The site on the target, a DUF4280 domain-containing protein from Amycolatopsis, posed a mixed chemical problem. Its leucine, valine and proline side chains offered nonpolar surface to cover, but its loops also carried aspartates and arginines, which are costly to bury without polar partners. The binder was a nanobody, numbered here sequentially along its chain. All structures and changes in binding came from computational prediction, and none was measured at the bench.

Target sequence: MAFPVTGNGSVECDHHGAVSLPAVSDGRLVVAGGKAVLFAGVLTQPYAKCAAPSPPGVCVTTLPSPPDSGRAARLTVGGAPVLLDSLTATSLPSATPVKVAAGQSVLTAS

Starting nanobody: QVQLVESGGGLVQAEGSLRLSCLVSGDIPPLYALGWYRQAPGKQREFVARILYFGVTDYADSVRGRFTISKDNSKKTLYLQMGSLQPEDTAVYYCRLDQYGTYWGQGTQVTVSS

Here is the predicted structure of the unmutated complex.
Amino acid sequence: MAFPVTGNGSVECDHHGAVSLPAVSDGRLVVAGGKAVLFAGVLTQPYAKCAAPSPPGVCVTTLPSPPDSGRAARLTVGGAPVLLDSLTATSLPSATPVKVAAGQSVLTAS
Amino acid sequence: QVQLVESGGGLVQAEGSLRLSCLVSGDIPPLYALGWYRQAPGKQREFVARILYFGVTDYADSVRGRFTISKDNSKKTLYLQMGSLQPEDTAVYYCRLDQYGTYWGQGTQVTVSS
Repeated sequence: MAFPVTGNGSVECDHHGAVSLPAVSDGRLVVAGGKAVLFAGVLTQPYAKCAAPSPPGVCVTTLPSPPDSGRAARLTVGGAPVLLDSLTATSLPSATPVKVAAGQSVLTAS
Repeated sequence: QVQLVESGGGLVQAEGSLRLSCLVSGDIPPLYALGWYRQAPGKQREFVARILYFGVTDYADSVRGRFTISKDNSKKTLYLQMGSLQPEDTAVYYCRLDQYGTYWGQGTQVTVSS
């Protein structure tokens, strides 16, 4: 069991960059005032304001490991799986850890 | 609406090669992740390979070095070049798109005979 990530949470690289959660949230599910963030959002969004040095360059995507880490099996919005704070991932190209905060502690899901 | 159609499966001898194709049709934004999964009879569907937004590739350990994922954006086609095929690679291979939701193709059968 893990907590769904909402727009009041965060997905951050090790260089203070952050995925823009509003761009990948769906308001059809709201938890504690925050719109649910979709799993596919981390696969498709860069880390805004990432200050990673070059090389290797700013973080532009997330690599979940294992491949579906953080993908809800039983909670969807319009068929789209919600992102869970159980996500284990690195940001690329730096290959440094991603930090996830759900932004709520009311609802758990798997 | 998004549709995925796999092709290129068939019967091949061990140590042989095949190239699978997945045609992606419909209204897709440019920021998406594409991948291949496979399911052998009586087993769970397992990850094979994926290609992420900037062309970053990731492979299951069992296929790393033997399979190559690629895409041609102009043809909206995902490829899986499979080399050094073994009988344990026998499975139905599925194309998967992660965008807003998760989309699956119908699958294409790959059979590797010894």

Each mutant was made from, and compared with, the current lead, initially the starting nanobody. Substitutions always refer to the binder.

L31F/R50M was a much poorer predicted binder and yielded no reliable model of the complex. Binder L31, in CDR1, had only grazed target T44 and Q45, whereas R50, in CDR2, had lain against target P67 and hydrogen-bonded to the backbone of P64 and P67. Methionine cannot donate such bonds, a plausible cause, although the two substitutions were not separated.

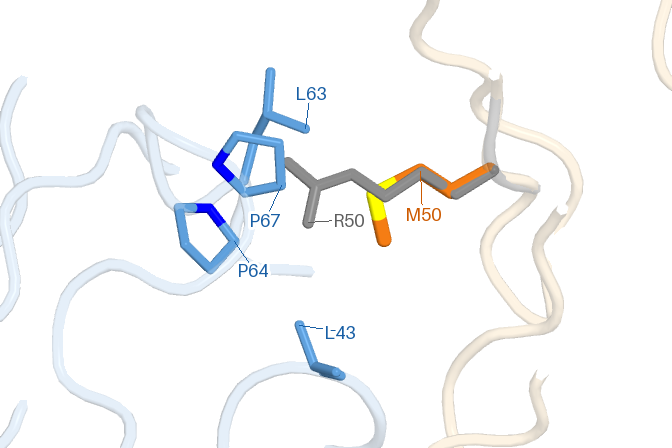
R50M overlaid on the earlier design's pose, with the old side chain in gray, the new one in orange and target L43, L63, P64 and P67 in blue. Here and below, any dashes link polar atoms that lie close in one sampled model; only those that persist from model to model count as bonds in the text.

Y32K came out ahead in the prediction and became the current lead. The CDR1 tyrosine had scarcely reached T44, in a target helix, while the lysine rested against it. Its flexible chain may have fitted there more easily than a rigid ring, with the charged tip free to stay solvated.

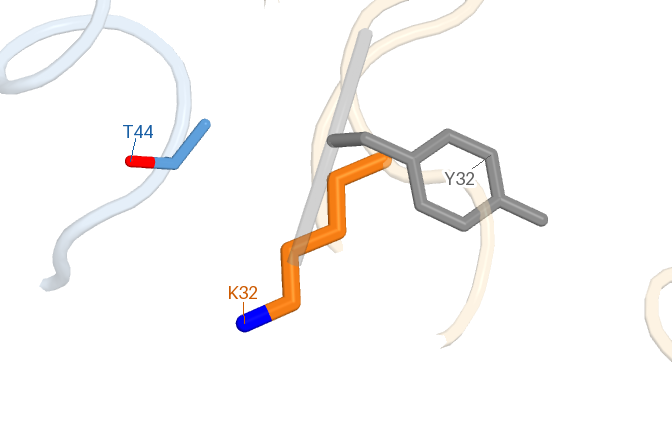
Y32K beside target T44.

R96P was predicted to diminish binding sharply, and no dependable pose emerged. Binder R96, in CDR3, had formed a salt bridge with target D68, despite lying near the like charge of target R71. Proline removed that pairing and may also have distorted the base of the loop.

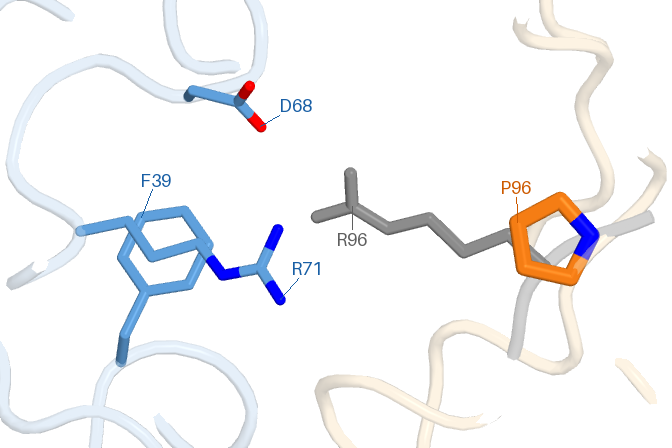
R96P with target F39, D68 and R71.

P30D/F54Y was a better predicted binder, and both substitutions were carried forward in the new lead. Position 30, in CDR1, made no persistent target contact as either residue, and both rings at CDR2 position 54 lay against target V60. Each substitution added polarity, but the contacts did not explain the gain or assign it to either.

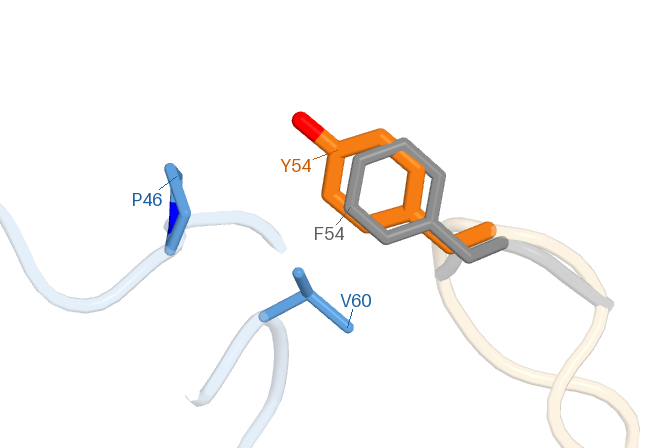
F54Y with target P46 and V60.

D58M fell behind in the prediction. In CDR2, the aspartate had just brushed target L63, whereas methionine packed against L63 and P67. Binder Y37 gained a hydrogen bond to target D68, and binder R50 gained a salt bridge to D68 and a bond to the P67 backbone. However, R50 lost its hold on target L63 and the P64 backbone, and binder Y100 lost its bond to target R28. The added contacts apparently did not repay this rearrangement.

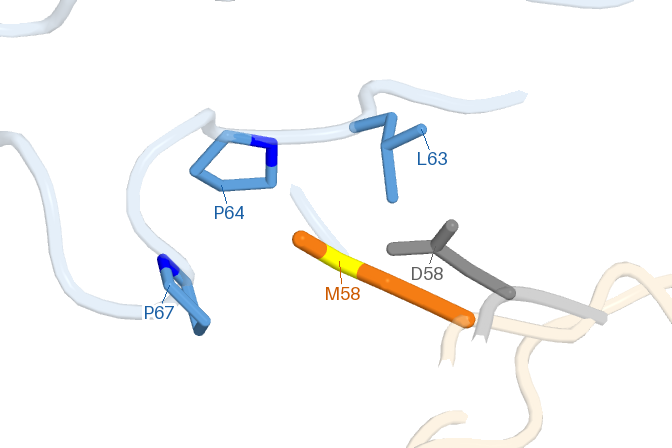
D58M with target L63, P64 and P67.

With D98Y/Y100G, predicted binding dropped steeply and the nanobody could not be placed with confidence. In CDR3, D98 had sat against target L43, while Y100 had hydrogen-bonded to target D26 and R28 and covered L38 and A80. Glycine could fill neither of the tyrosine's roles, though crowding by the new ring at 98 may also have contributed.

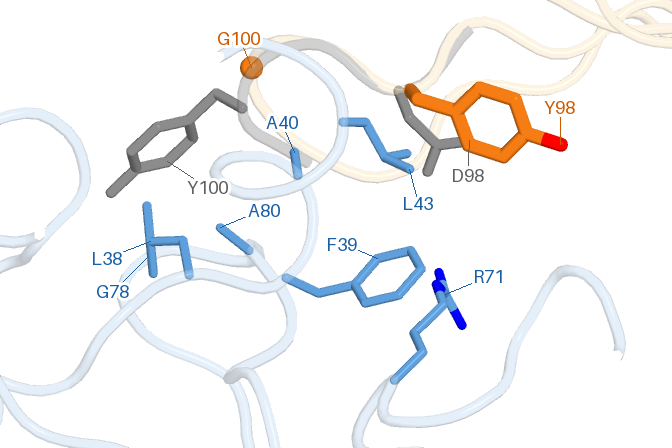
D98Y/Y100G overlaid on the earlier pose, with target L38, F39, L43, R71 and A80.

Y54Q/T102P came out far behind in the prediction. Glutamine still touched target V60, but the CDR3 proline exchanged the threonine's hydrogen bond to target R71 for packing against P81. Binder L52 and Y53 picked up contacts with target L43, and binder R50 traded packing on L63 for a bond to the P67 backbone. Meanwhile binder V56 left target L92, and Y100 lost its bond to target D26. Changes this widespread suggested a shift of the whole nanobody.

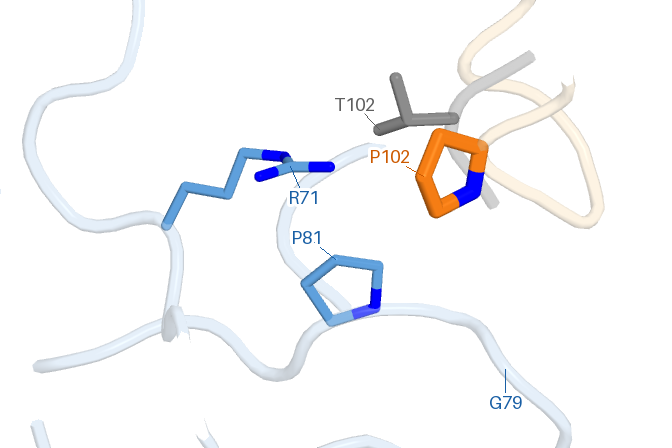
T102P with target R71, G79 and P81.

Y54F/Y100L was a poorer predicted binder. Phenylalanine kept the contact with target V60. Leucine still met target L38, but no longer reached A80 and could not hydrogen-bond to D26 or R28. This suggested that nonpolar bulk only partly replaced Y100, although the reversion at 54 could have shared the blame.

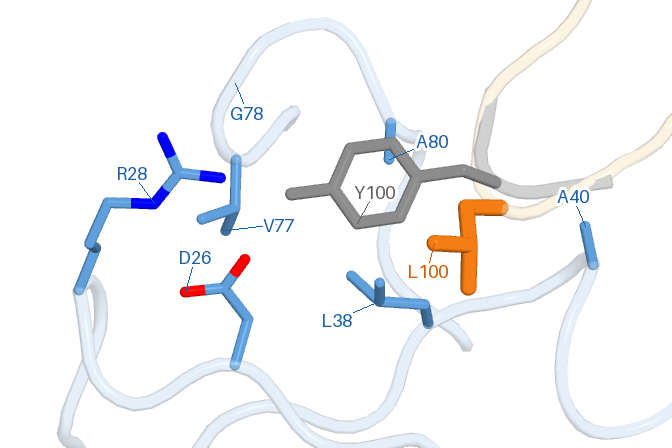
Y100L with target D26, R28, L38 and A80.

The reversion K32Y was predicted to diminish binding greatly. This time tyrosine did pack against target T44, so that contact alone could not account for the preference for lysine. Binder Y100 lost its contacts with target R28 and A80, and binder R50 left target L63 while gaining a bond to the P67 backbone. Accommodating the ring may have displaced the other loops.

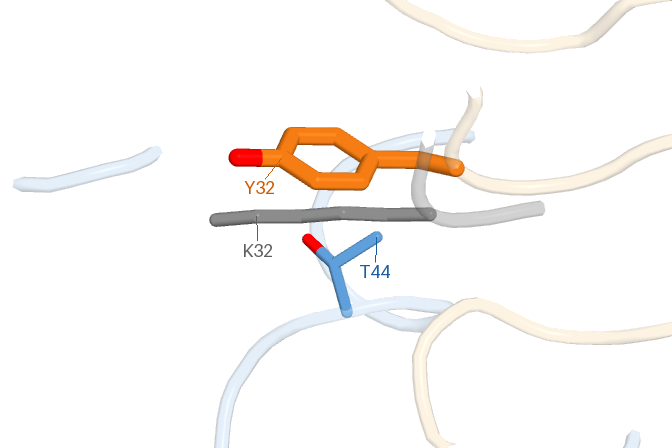
K32Y beside target T44.

D58G was a far poorer predicted binder, with no trustworthy pose. The aspartate's marginal contact with target L63 did not explain so large an effect. Since methionine had also fared worse, the carboxylate may have helped to organize CDR2, perhaps by positioning binder R50.

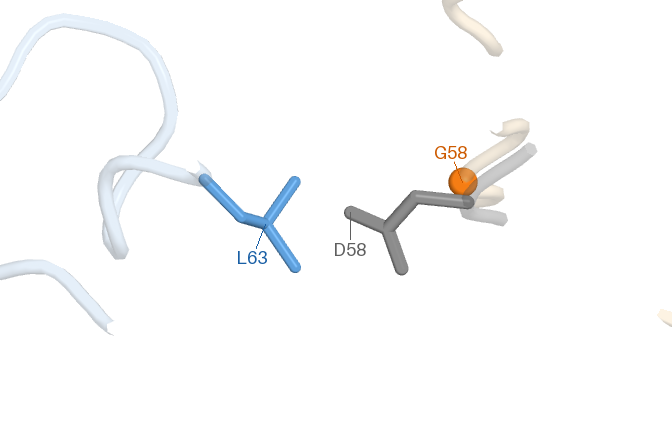
D58G beside target L63.

R50T/L52E also finished well behind in the prediction, leaving the binding mode unresolved. Both original CDR2 residues had packed against target L63, and R50 had additionally covered P67 and bonded to the P64 backbone. Threonine was probably too short to do the same, and glutamate put a charge where leucine had met leucine. Either could have been responsible.

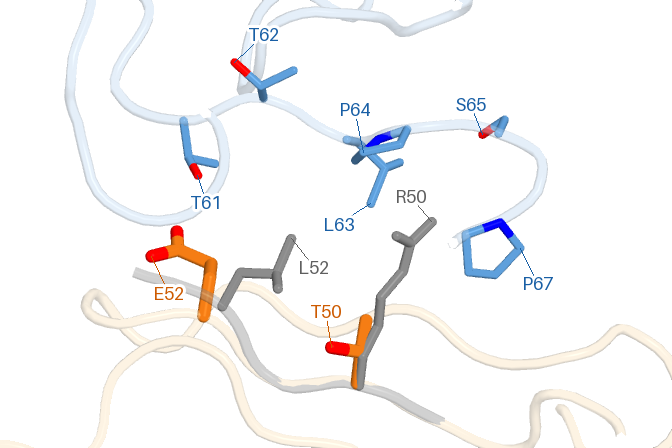
R50T/L52E overlaid on the earlier pose, with target T61, T62, L63, P64, S65 and P67.

For L52F/R96S, the prediction was of much weaker binding, without a credible complex. Phenylalanine remained nonpolar but may have been too bulky beside target L63. Serine, like proline before it, could not form the salt bridge with target D68. That shared loss pointed to the arginine's charge, though the substitution at 52 confounded the comparison.

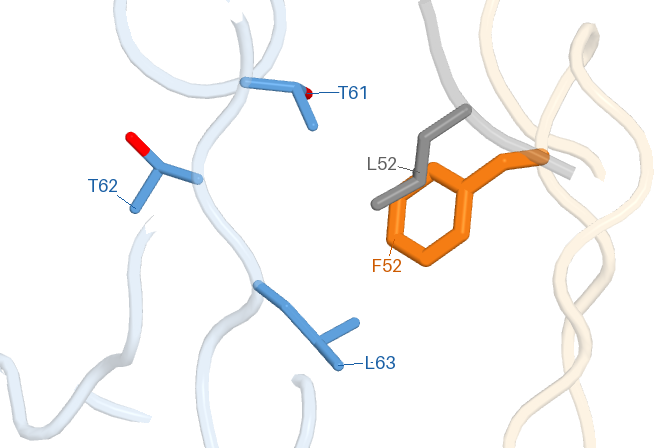
L52F with target T61, T62 and L63.

D98T/Y100S was predicted to diminish binding severely and gave no settled pose. Threonine removed the charge from the residue that had rested on target L43. Serine retained a hydroxyl at 100, but presumably lacked the reach to meet target D26 and R28 and the surface to cover L38 and A80. The individual effects remained unresolved.

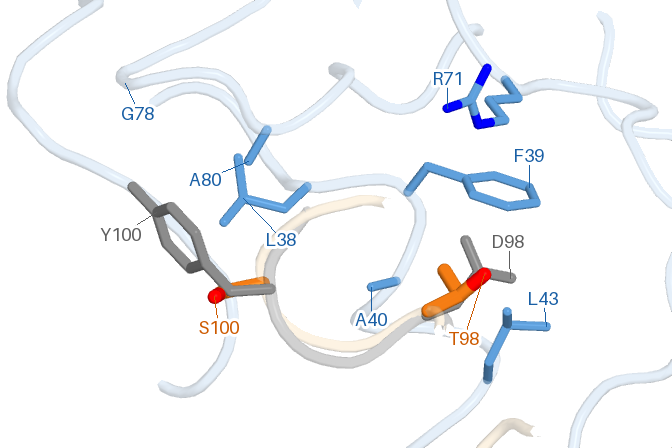
D98T/Y100S overlaid on the earlier pose, with target L38, F39, L43, R71 and A80.

Y54D came out behind in the prediction. Aspartate touched target T61 as well as V60, but a small charged group was probably a worse partner for valine than an aromatic face.

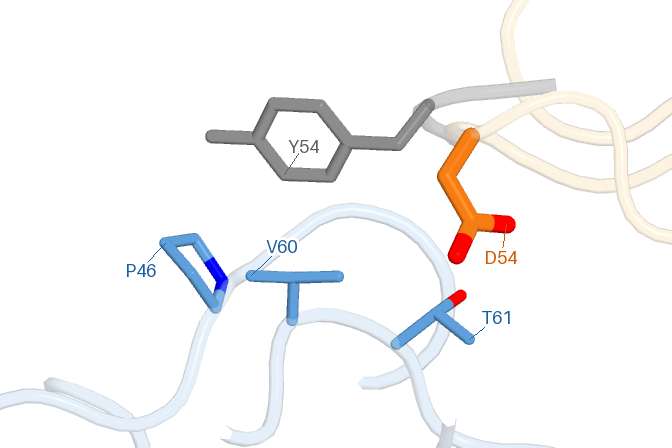
Y54D with target P46, V60 and T61.

T102P alone was a much poorer predicted binder, for which no convincing pose was found. It removed the hydrogen bond to target R71 and constrained the CDR3 backbone. The proline was thus sufficient for a large predicted loss without Y54Q.

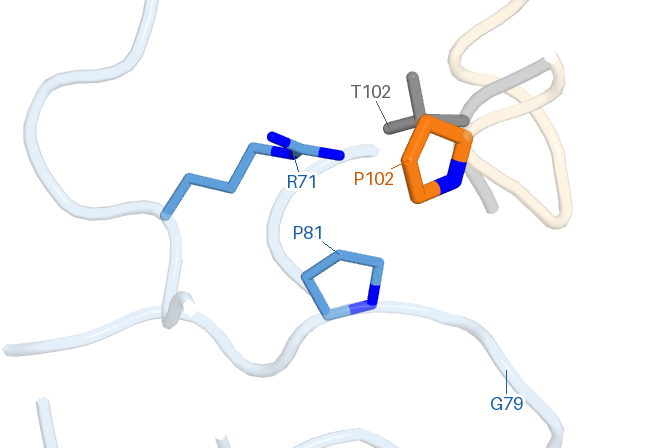
T102P with target R71, G79 and P81.

T102D left the nanobody far behind in the prediction. Aspartate packed against target R71 and P81 and formed a salt bridge with R71. Binder D98 also paired with that arginine and gained contact with target F39. Yet binder Y100 lost its bonds to target D26 and R28 and its packing on A80. The new charge pairs may have drawn CDR3 toward R71 at the tyrosine's expense.

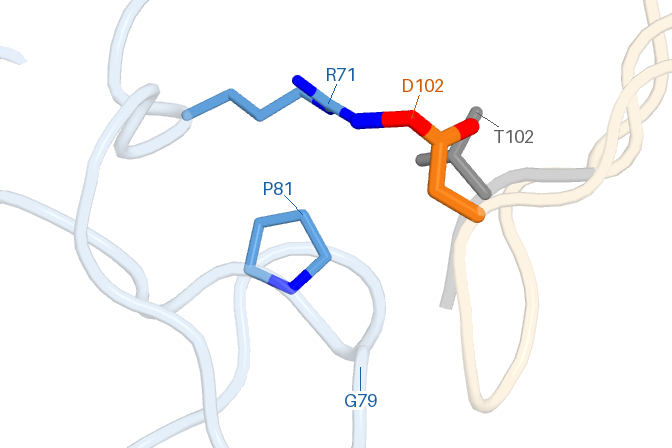
T102D with target R71, G79 and P81.

The best design overall therefore carried P30D/Y32K/F54Y. It was a far better predicted binder than the starting nanobody, although its modelled interface was only moderately confident.

Final nanobody: QVQLVESGGGLVQAEGSLRLSCLVSGDIPDLKALGWYRQAPGKQREFVARILYYGVTDYADSVRGRFTISKDNSKKTLYLQMGSLQPEDTAVYYCRLDQYGTYWGQGTQVTVSS

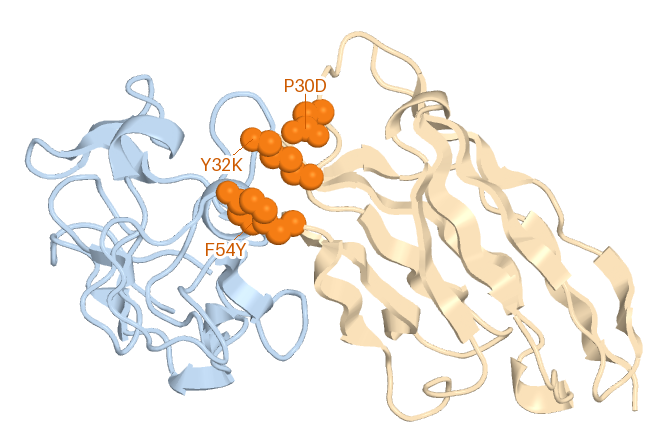
The final complex, with the target in pale blue, the binder in pale orange and the substituted side chains as orange spheres.

The predictions favored a binder that combined nonpolar packing with precisely placed polar groups. In CDR3, this meant arginine at 96 to pair with target D68, neutral threonine at 102 to bond with target R71, and tyrosine at 100 to cover target L38 and A80 while bonding to D26 and R28. In CDR2, they favored arginine at 50 for the target's P64 backbone, leucine at 52 for target L63, an aromatic ring at 54 for target V60, and aspartate at 58. The evidence for binder positions 50, 52, 98 and 100 came only from paired substitutions.

In CDR1, lysine was preferred to tyrosine at 32, beside target T44, while D30 was retained without a demonstrated role. Binder A33 and D98 on target L43, framework F47 on target P67, and binder V56 on target L92 completed the modelled interface. The predictions disfavored proline at 96 or 102, a smaller residue at 100, and aspartate at 54 or 102. Extra packing or a new salt bridge brought no predicted benefit when it came with the loss of hydrogen bonds from binder Y100.